Side-chain recognition between a nanobody and a UPF0102 protein

The starting design was a nanobody set against a helix and a neighbouring strand and loop of UPF0102 protein D0T08_13225 from Emticicia. Every statement about binding rests on a computed interface, so structures and outcomes alike are predictions, not measurements. Residues are numbered sequentially along each chain, not by an antibody scheme.

Target sequence: MAQHNETGNKAEEIAADFLIKKGYTILTRNYVFGKGEIDIIAKKDNWLIFVEVRARTEVIYGFPEQTISKAKASLIMKTAENYVYQKDWRGKIRFDIIAIIVGKNFEIRHFEDVFF

Starting nanobody: QVQLQESGGGLVQAGGSLRLSCVASGRSSFPDAGVWFRQAPGKERKFVAAIVSSITLYAESVKGRFTISRDNAKNTVHLQMNSLKPEDTAVYYCHSQDLEEDKSYWGKGTQVTVSS

A model of the two together, with the target as the first chain:
Amino acid sequence: MAQHNETGNKAEEIAADFLIKKGYTILTRNYVFGKGEIDIIAKKDNWLIFVEVRARTEVIYGFPEQTISKAKASLIMKTAENYVYQKDWRGKIRFDIIAIIVGKNFEIRHFEDVFF
Amino acid sequence: QVQLQESGGGLVQAGGSLRLSCVASGRSSFPDAGVWFRQAPGKERKFVAAIVSSITLYAESVKGRFTISRDNAKNTVHLQMNSLKPEDTAVYYCHSQDLEEDKSYWGKGTQVTVSS
Repeated sequence: MAQHNETGNKAEEIAADFLIKKGYTILTRNYVFGKGEIDIIAKKDNWLIFVEVRARTEVIYGFPEQTISKAKASLIMKTAENYVYQKDWRGKIRFDIIAIIVGKNFEIRHFEDVFF
Repeated sequence: QVQLQESGGGLVQAGGSLRLSCVASGRSSFPDAGVWFRQAPGKERKFVAAIVSSITLYAESVKGRFTISRDNAKNTVHLQMNSLKPEDTAVYYCHSQDLEEDKSYWGKGTQVTVSS
């Protein structure tokens, strides 16, 4: 719904700001190819990263930081391949998760290289 | 070493307002995330609001009534609390995360009591 989209949009803004502070350049947000979507595509040096953003607020129990279904992972990979082809990217690629976790603490975690 | 000090708590009637402040000392700048949690008697500590750079997040129970803001010149994060209700009665804790050092900090808390 609109409220859920607003929360997800704020989480993506936090993740993008976090990446910028780590020296990444944000290239595209919400990149779509077919049924696949990538939340953030960013670049640093010879790395092109494809980022899934996960967030929850007021969660009674934990948020799984690295749980992505095999079907969603496949869509993300196909969508990333399309981006690489369209941009003729010849450097390295990486798939990351940025999680905003609200539990006993407020945490922003960056999980690099999560598909391998 | 970062130390967080809350102020601005007190006793207020329902419908009233309070403004909490959290000052960071021991560093030249406030850490990356400024966060408020609250703990009612006998309850778990719960998320209230966060500001990361200029992006704000709110718990559903306070959305529209509370506003978090940051004053970087004063190393301070504020929580403006309007339309206060008896269920807002709690100790309010300032919390911060330094994302580069992967460290978190907690204040000692300030009591907010809302009477009917």

The binder's CDR2 lay along the target helix at Lys10, Glu13 and Ile14, while CDR3 reached target Phe18 and Ile108. Side chains from all three CDRs gathered around target Phe106, and the framework met the loop just before it. Each round made substitutions in the template, the best binder so far.

Round 1 combined Val35→Ile, Leu57→Gln, Ala59→Leu and Leu99→Ile. Val35 had touched target Phe106, Leu57 target Lys10, Ile14 and Phe106, and Leu99 target Phe18 and Ile108; Ala59 had no steady partner. Per the model, the set probably impaired recognition severely. No reliable pose emerged, so the cause was unclear, though a polar glutamine may have suited the nonpolar surroundings of position 57 poorly.

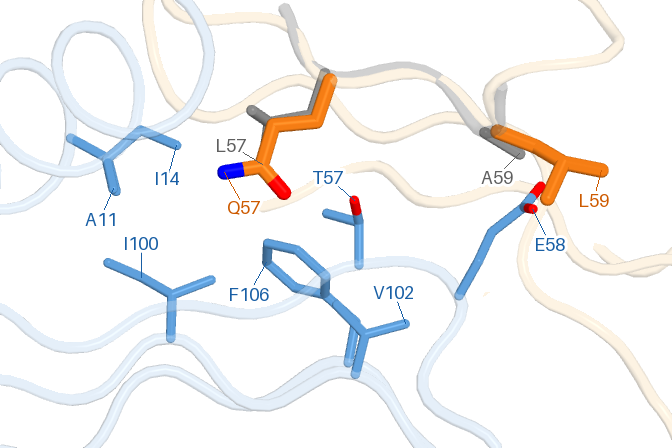
Leu57→Gln and Ala59→Leu laid onto the template's pose near target Ile14, Val102 and Phe106, with old side chains gray, new ones orange and target residues blue. These views use one predicted model apiece and draw its polar contacts as dashes; only those that persist from model to model count as bonds in the text.

Round 2 introduced Ser53→Lys and Glu100→Val. The serine had grazed target Asp17 and Lys21, and the glutamate had no lasting contact. The variant was predicted to bind less tightly than the template. Lys53 formed a salt bridge with target Asp17 and Val100 packed on target Lys21, gains that did not explain the decline.

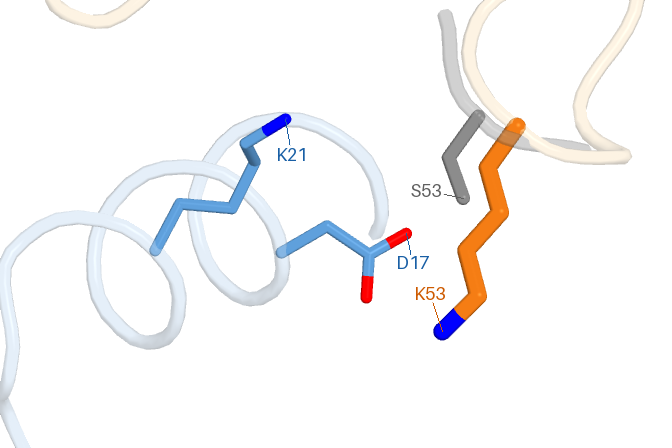
Ser53→Lys with target Asp17 and Lys21.

Round 3 paired Thr56→Gln with Leu99→Phe. Thr56 had hydrogen-bonded to target Lys10 through backbone and side chain, and Leu99 lay against target Phe18 and Ile108. Predicted affinity improved, and the variant became the template. Gln56 kept only the backbone bond, while Phe99 added target Lys21 to the leucine's partners. The broader ring plausibly covered this patch more fully, although the substitutions were not tested apart.

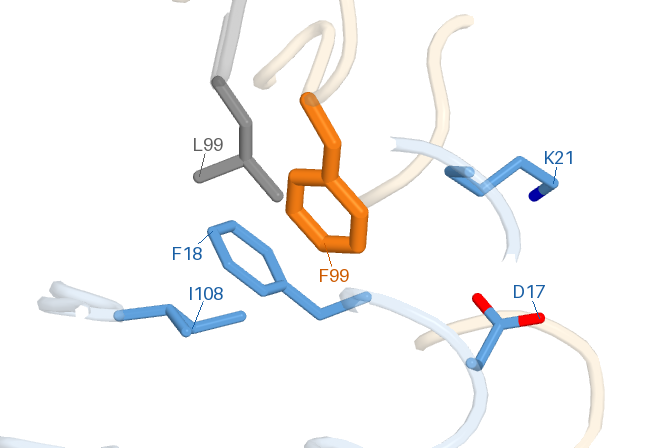
Leu99→Phe with target Asp17, Phe18, Lys21 and Ile108.

Round 4 brought Ser53→Thr, Ile55→Tyr, Leu57→Phe and Glu100→Asp. Ile55 had packed on target Lys10, Glu13 and Ile14, and Leu57 on target Lys10, Ile14 and Phe106; Ser53 and Glu100 only brushed the helix. These changes weakened modelled binding. Tyr55 kept the same partners, but Phe57 lost target Phe106, and a backbone bond from binder Phe47 to target Gly103 disappeared. The added bulk may have displaced the framework.

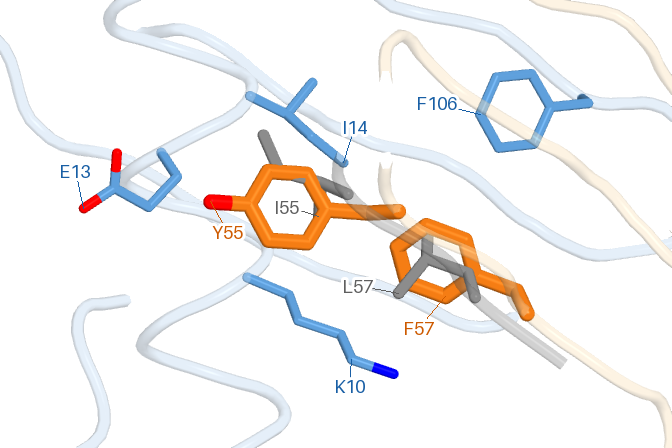
Leu57→Phe and Ile55→Tyr with target Lys10, Glu13, Ile14 and Phe106.

Round 5 combined Asp32→Arg with Leu57→Phe. Asp32 had formed a salt bridge with target Lys21, and Leu57 spanned helix and strand. The swaps were expected to leave a much weaker binder. Arg32 put a positive charge beside that lysine, while Phe57 shifted to target Thr7 and Val102. Repulsion and poor fit probably both contributed.

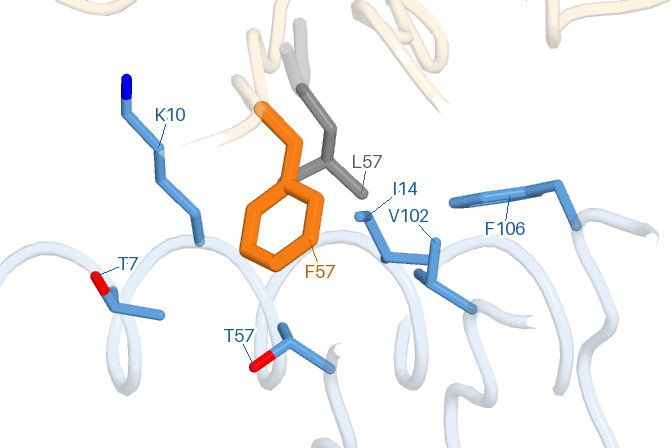
Leu57→Phe with target Thr7, Lys10, Ile14, Val102 and Phe106.

Round 6 made Val35→Trp, at a contact with target Phe106, and Ile55→Trp, at a contact with target Lys10, Glu13 and Ile14. The computation suggested that this variant might well bind far less tightly. It had no dependable pose, perhaps because one or both large rings lacked room.

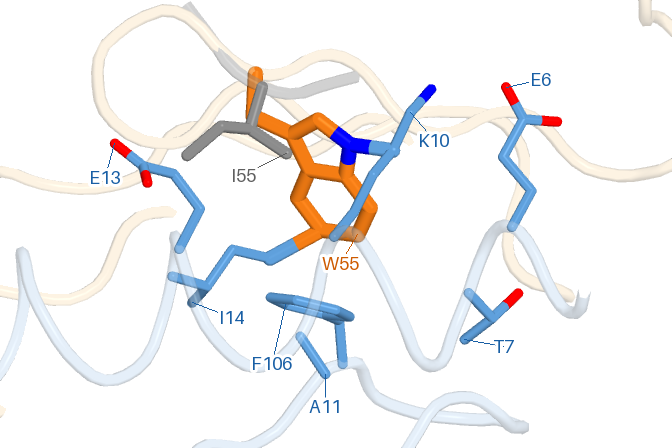
Ile55→Trp with target Lys10, Glu13, Ile14 and Phe106.

Round 7 introduced Asp32→Gly, Ser53→Gly, Ile55→Leu and Glu100→Ala. Asp32 had paired with target Lys21 and Ile55 had rested on the helix, which the other two scarcely reached. Per the model, recognition probably suffered greatly. Gly32 made no steady contact, Leu55 lost target Glu13, and binder Arg70 came near target Lys21. An attraction at that lysine had apparently given way to repulsion.

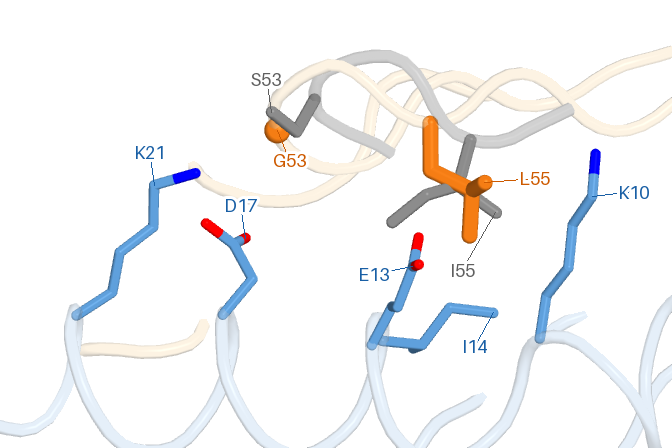
Ile55→Leu and Ser53→Gly with target Lys10, Glu13, Ile14, Asp17 and Lys21.

Round 8 paired Ser53→Arg with Phe99→Leu. Ser53 had lightly touched target Asp17, and Phe99 covered target Phe18, Lys21 and Ile108. The complex was predicted to be much looser than the template's. Arg53 gained a salt bridge with target Asp17, but Leu99 no longer reached target Lys21, and framework contacts with target Gly103 and Lys104 were lost. This was consistent with a preference for phenylalanine at 99, though the arginine may have shared the cost.

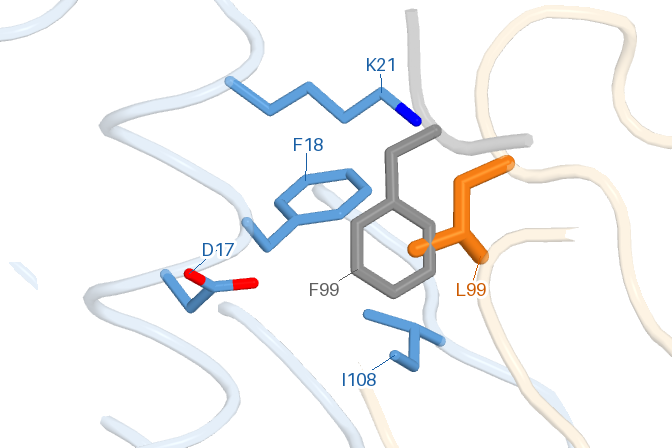
Phe99→Leu with target Asp17, Phe18, Lys21 and Ile108.

Round 9 made Ala33→Pro and Val35→Tyr, where the alanine had skimmed target Phe106 and the valine had packed on it. Computed affinity fell sharply. The model could not place the variant with confidence; proline may have distorted CDR1, or tyrosine crowded the target's ring.

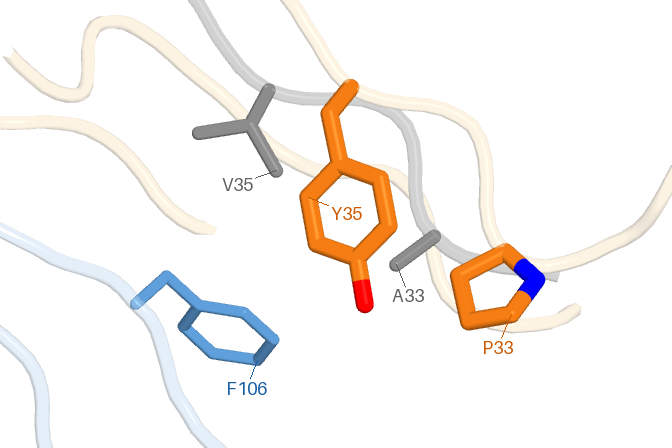
Val35→Tyr and Ala33→Pro with target Phe106.

Round 10 combined Asp32→Glu, Val35→Met, Gln97→Val and Phe99→Ile. On the target, the old residues had respectively engaged Lys21, the Phe106 ring, the Phe106 backbone and the patch around Phe18. The set greatly weakened predicted binding, and again no trustworthy pose was found. Every variant that enlarged Val35 had ended this way, suggesting tight space there, although each carried other changes.

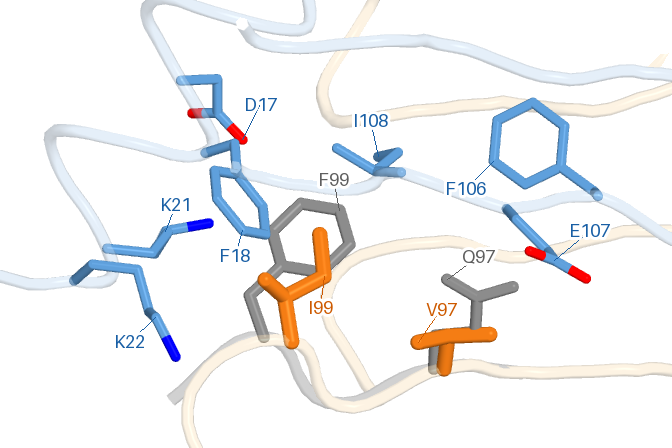
Phe99→Ile and Gln97→Val laid onto the template's pose near target Phe18, Lys21, Phe106 and Ile108.

Round 11 paired Ile55→Thr with Gln97→Ile. Ile55 had lain against target Lys10, Glu13 and Ile14, and Gln97 had hydrogen-bonded to the backbone of target Phe106. The swaps gave a stronger predicted binder, which became the template. Thr55 preserved the packing and added a hydrogen bond to target Glu13, while Ile97 packed on target Phe106. Each seemed well matched: a hydroxyl beside a carboxylate, and a hydrocarbon beside an aromatic residue.

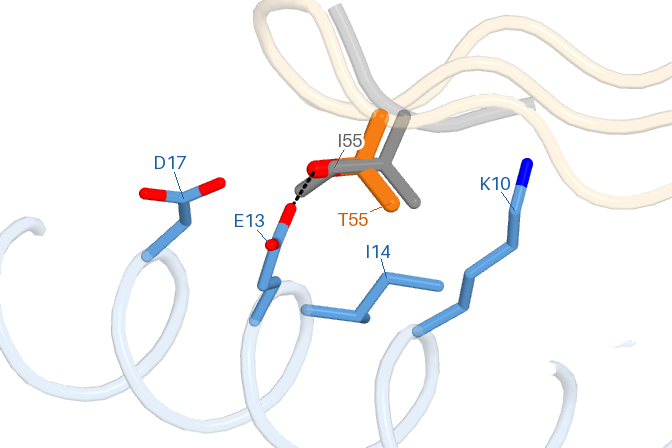
Ile55→Thr with target Lys10, Glu13, Ile14 and Asp17.

Round 12 brought Ser53→Arg, Thr55→Ser, Glu100→Leu and Asp102→Gly. Thr55 had packed on the helix and bonded to target Glu13, binder Asp102 had a salt bridge with target Lys22, and the other two made glancing contacts. In the model, the variant appeared to bind less tightly. Arg53 paired with target Asp17 and Leu100 met target Lys21, but the Lys22 bridge vanished, and Ser55 kept its hydrogen bond while packing only on target Ile14. The losses presumably outweighed the gains.

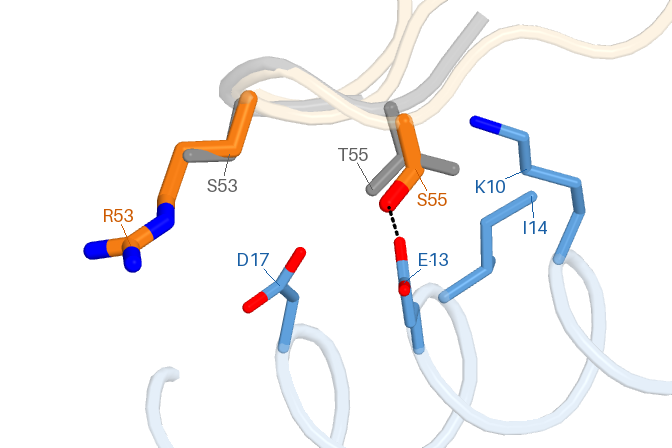
Thr55→Ser and Ser53→Arg with target Lys10, Glu13, Ile14 and Asp17.

Round 13 introduced Val52→Gln and Phe99→Tyr. Val52 had touched target Ile14, and Phe99 target Phe18, Lys21 and Ile108. Per the model, the pair probably impaired recognition. Tyr99 retained the phenylalanine's contacts, and Gln52 added hydrogen bonds to target Asp17 and the Ile14 backbone, so the contacts offered no explanation.

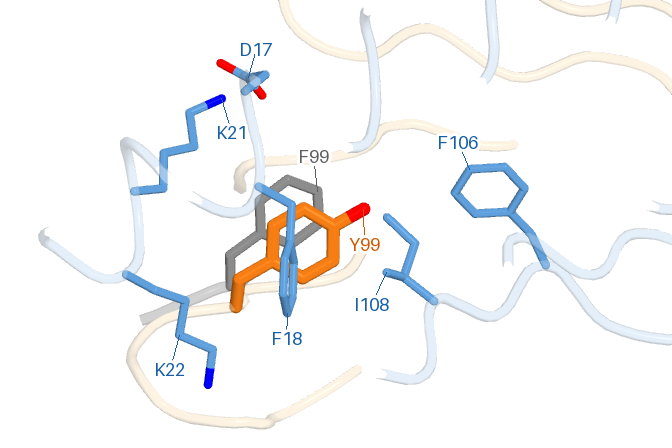
Phe99→Tyr with target Phe18, Lys21, Lys22 and Ile108.

Round 14 combined Asp32→Gln, Thr55→His, Gln56→Val and Ile97→Phe. In that order, the old residues had engaged target Lys21, Glu13, Lys10 and Phe106. The complex was computed to hold less tightly than the template's. His55 bonded to target Glu13 and Asp17, Val56 kept the backbone bond, and Phe97 spread along the strand. However, Gln32 lost the salt bridge, and binder Phe37 and Ala50 left target Phe106, which may have cost more than the new contacts returned.

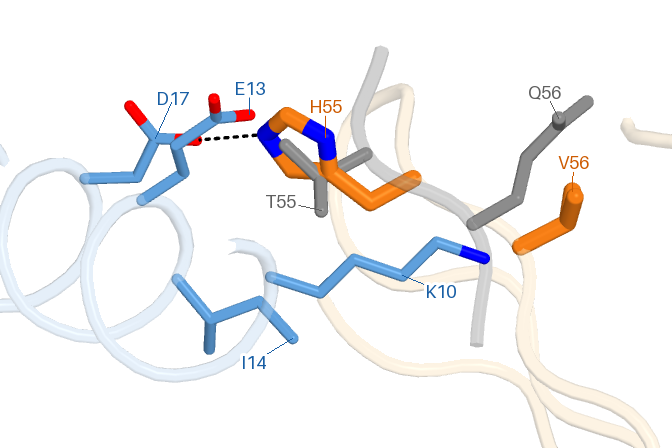
Thr55→His and Gln56→Val with target Lys10, Glu13, Ile14 and Asp17.

Round 15 made Val52→Thr, Ser53→Lys, Gln56→Thr and Glu100→Val. Val52 had packed on target Ile14, Gln56 had a backbone bond to target Lys10, and Ser53 and Glu100 were at the fringe of the helix. Predicted affinity rose, and this variant became the template. Thr52, the Lys53 backbone and binder Ser54 all hydrogen-bonded to target Asp17, Thr55 bonded to target Lys10, and Val100 packed on target Lys21. Because Lys53 and Val100 had together lowered predicted affinity in round 2, the gain probably depended on their surroundings, including this new network.

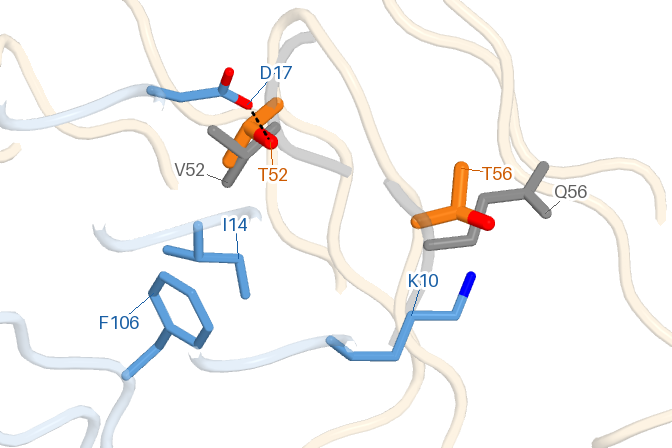
Val52→Thr and Gln56→Thr with target Lys10, Ile14, Asp17 and Phe106.

Round 16 introduced Thr52→Gly, Lys53→Glu, Thr56→Ser and Leu57→Ile. The first two residues had bonded to target Asp17, Thr56 to target Lys10, and Leu57 packed on target Lys10 and Val102. The changes markedly weakened modelled binding. Gly52 and Ser56 made only faint contact, Ile57 traded target Val102 for Ile14, and binder Ser54 lost its bonds to target Asp17. Glu53 kept its backbone bond, but an acid so near the aspartate may have helped unravel the network.

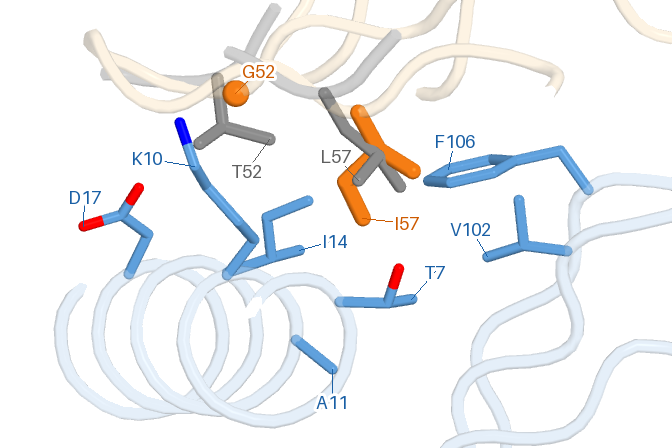
Leu57→Ile and Thr52→Gly with target Lys10, Ile14, Asp17 and Val102.

Round 17 combined Ala33→Gln, Lys53→Ile, Ser54→Asn and His95→Val. Ala33 and His95 had brushed target Phe106, while Lys53 and Ser54 bonded to target Asp17. The swaps were expected to leave a far weaker binder. Gln33 packed on target Phe106 and Asn54 kept the serine's bonds, but Ile53 left Asp17 for target Lys21 and Val95 had no steady partner. Looser contact around the aspartate was one possible cause.

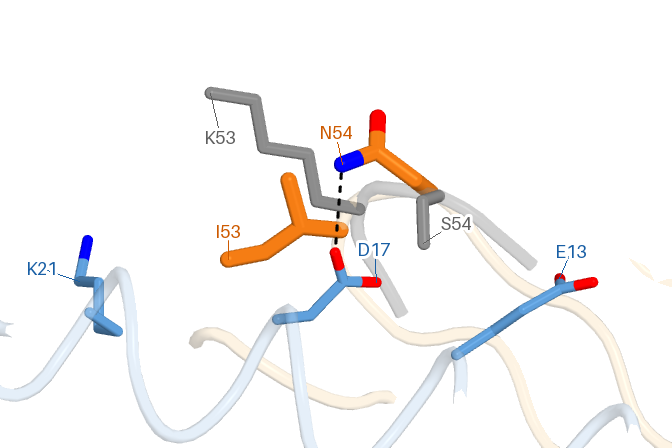
Ser54→Asn and Lys53→Ile with target Glu13, Asp17 and Lys21.

Round 18 paired Ser54→Thr with Thr55→Val. Ser54 had bonded to target Asp17, and Thr55 had bonded to target Lys10 and packed on Glu13. The prediction was that this variant might well bind less tightly. Thr54 retained its bonds, but binder Lys53 lost its own to target Asp17, and Val55 offered only packing. Since valine resembles threonine in shape, the missing hydroxyl was a likely contributor.

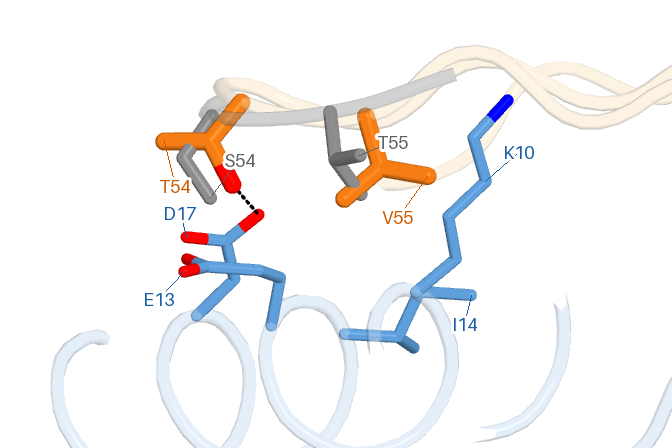
Thr55→Val and Ser54→Thr with target Lys10, Glu13, Ile14 and Asp17.

Round 19 made Thr55→Ile and Ile97→Arg, replacing a hydrogen-bonding partner of target Lys10 and a packing partner of target Phe106. Per the model, recognition was probably impaired. Ile55 packed on the helix without that bond, Arg97 still touched target Phe106, and binder Thr52 lost its packing on target Ile14 and Asp17. A nonpolar group among charges and a charge beside an aromatic ring both seemed poorer matches.

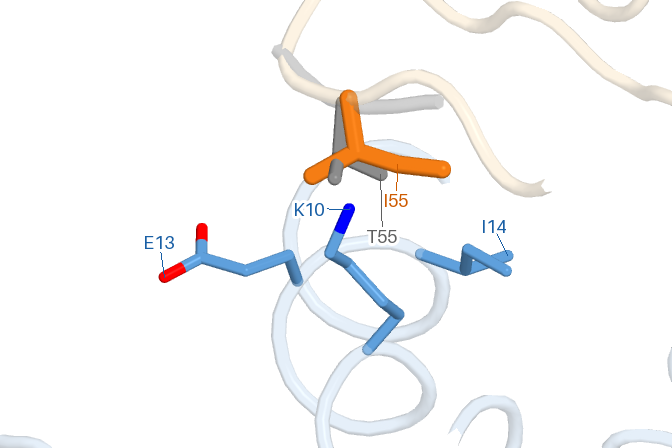
Thr55→Ile with target Lys10, Glu13 and Ile14.

The round 15 template was the best design overall, with a confidently modelled interface and far better predicted binding than the start. It carried Val52→Thr, Ser53→Lys, Ile55→Thr, Gln97→Ile, Leu99→Phe and Glu100→Val, with position 56 back at its original threonine.

Final nanobody: QVQLQESGGGLVQAGGSLRLSCVASGRSSFPDAGVWFRQAPGKERKFVAAITKSTTLYAESVKGRFTISRDNAKNTVHLQMNSLKPEDTAVYYCHSIDFVEDKSYWGKGTQVTVSS

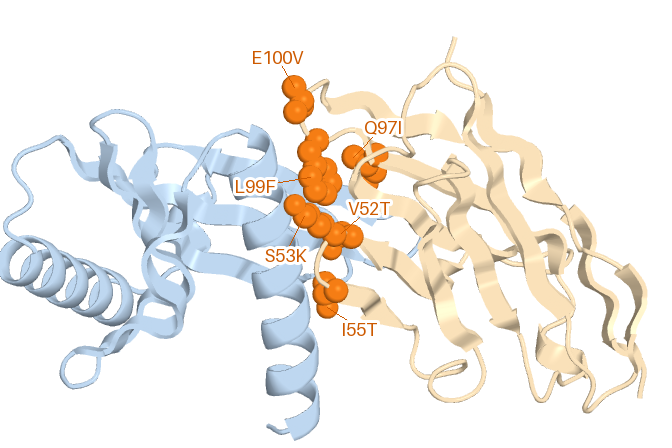
The whole final complex, with the target pale blue, the binder pale orange and side chains that differ from the start as orange spheres.

Although no substitution was tested alone, the predictions favored nonpolar packing around target Phe106, supplied by binder Val35, Phe37, Phe47, Ala50 and Ile97, with Leu57 spanning target Lys10 and Val102. They favored phenylalanine at binder position 99, over target Phe18, Lys21 and Ile108, and aspartate at 32, opposite target Lys21. Along the charged helix they favored small hydroxyl-bearing side chains: binder Thr52 and Ser54 for target Asp17, and Thr55 for target Lys10 and Glu13, supported by backbone bonds from positions 53 and 56.

The predictions went against variants that enlarged binder Val35, replaced Leu57 or Phe99, removed the charge pair at 32, or put a ring or a purely nonpolar side chain in place of Thr55. A salt bridge from position 53 to target Asp17 never accompanied a gain. At that aspartate, the modelled preference was for a compact network of hydrogen bonds from CDR2.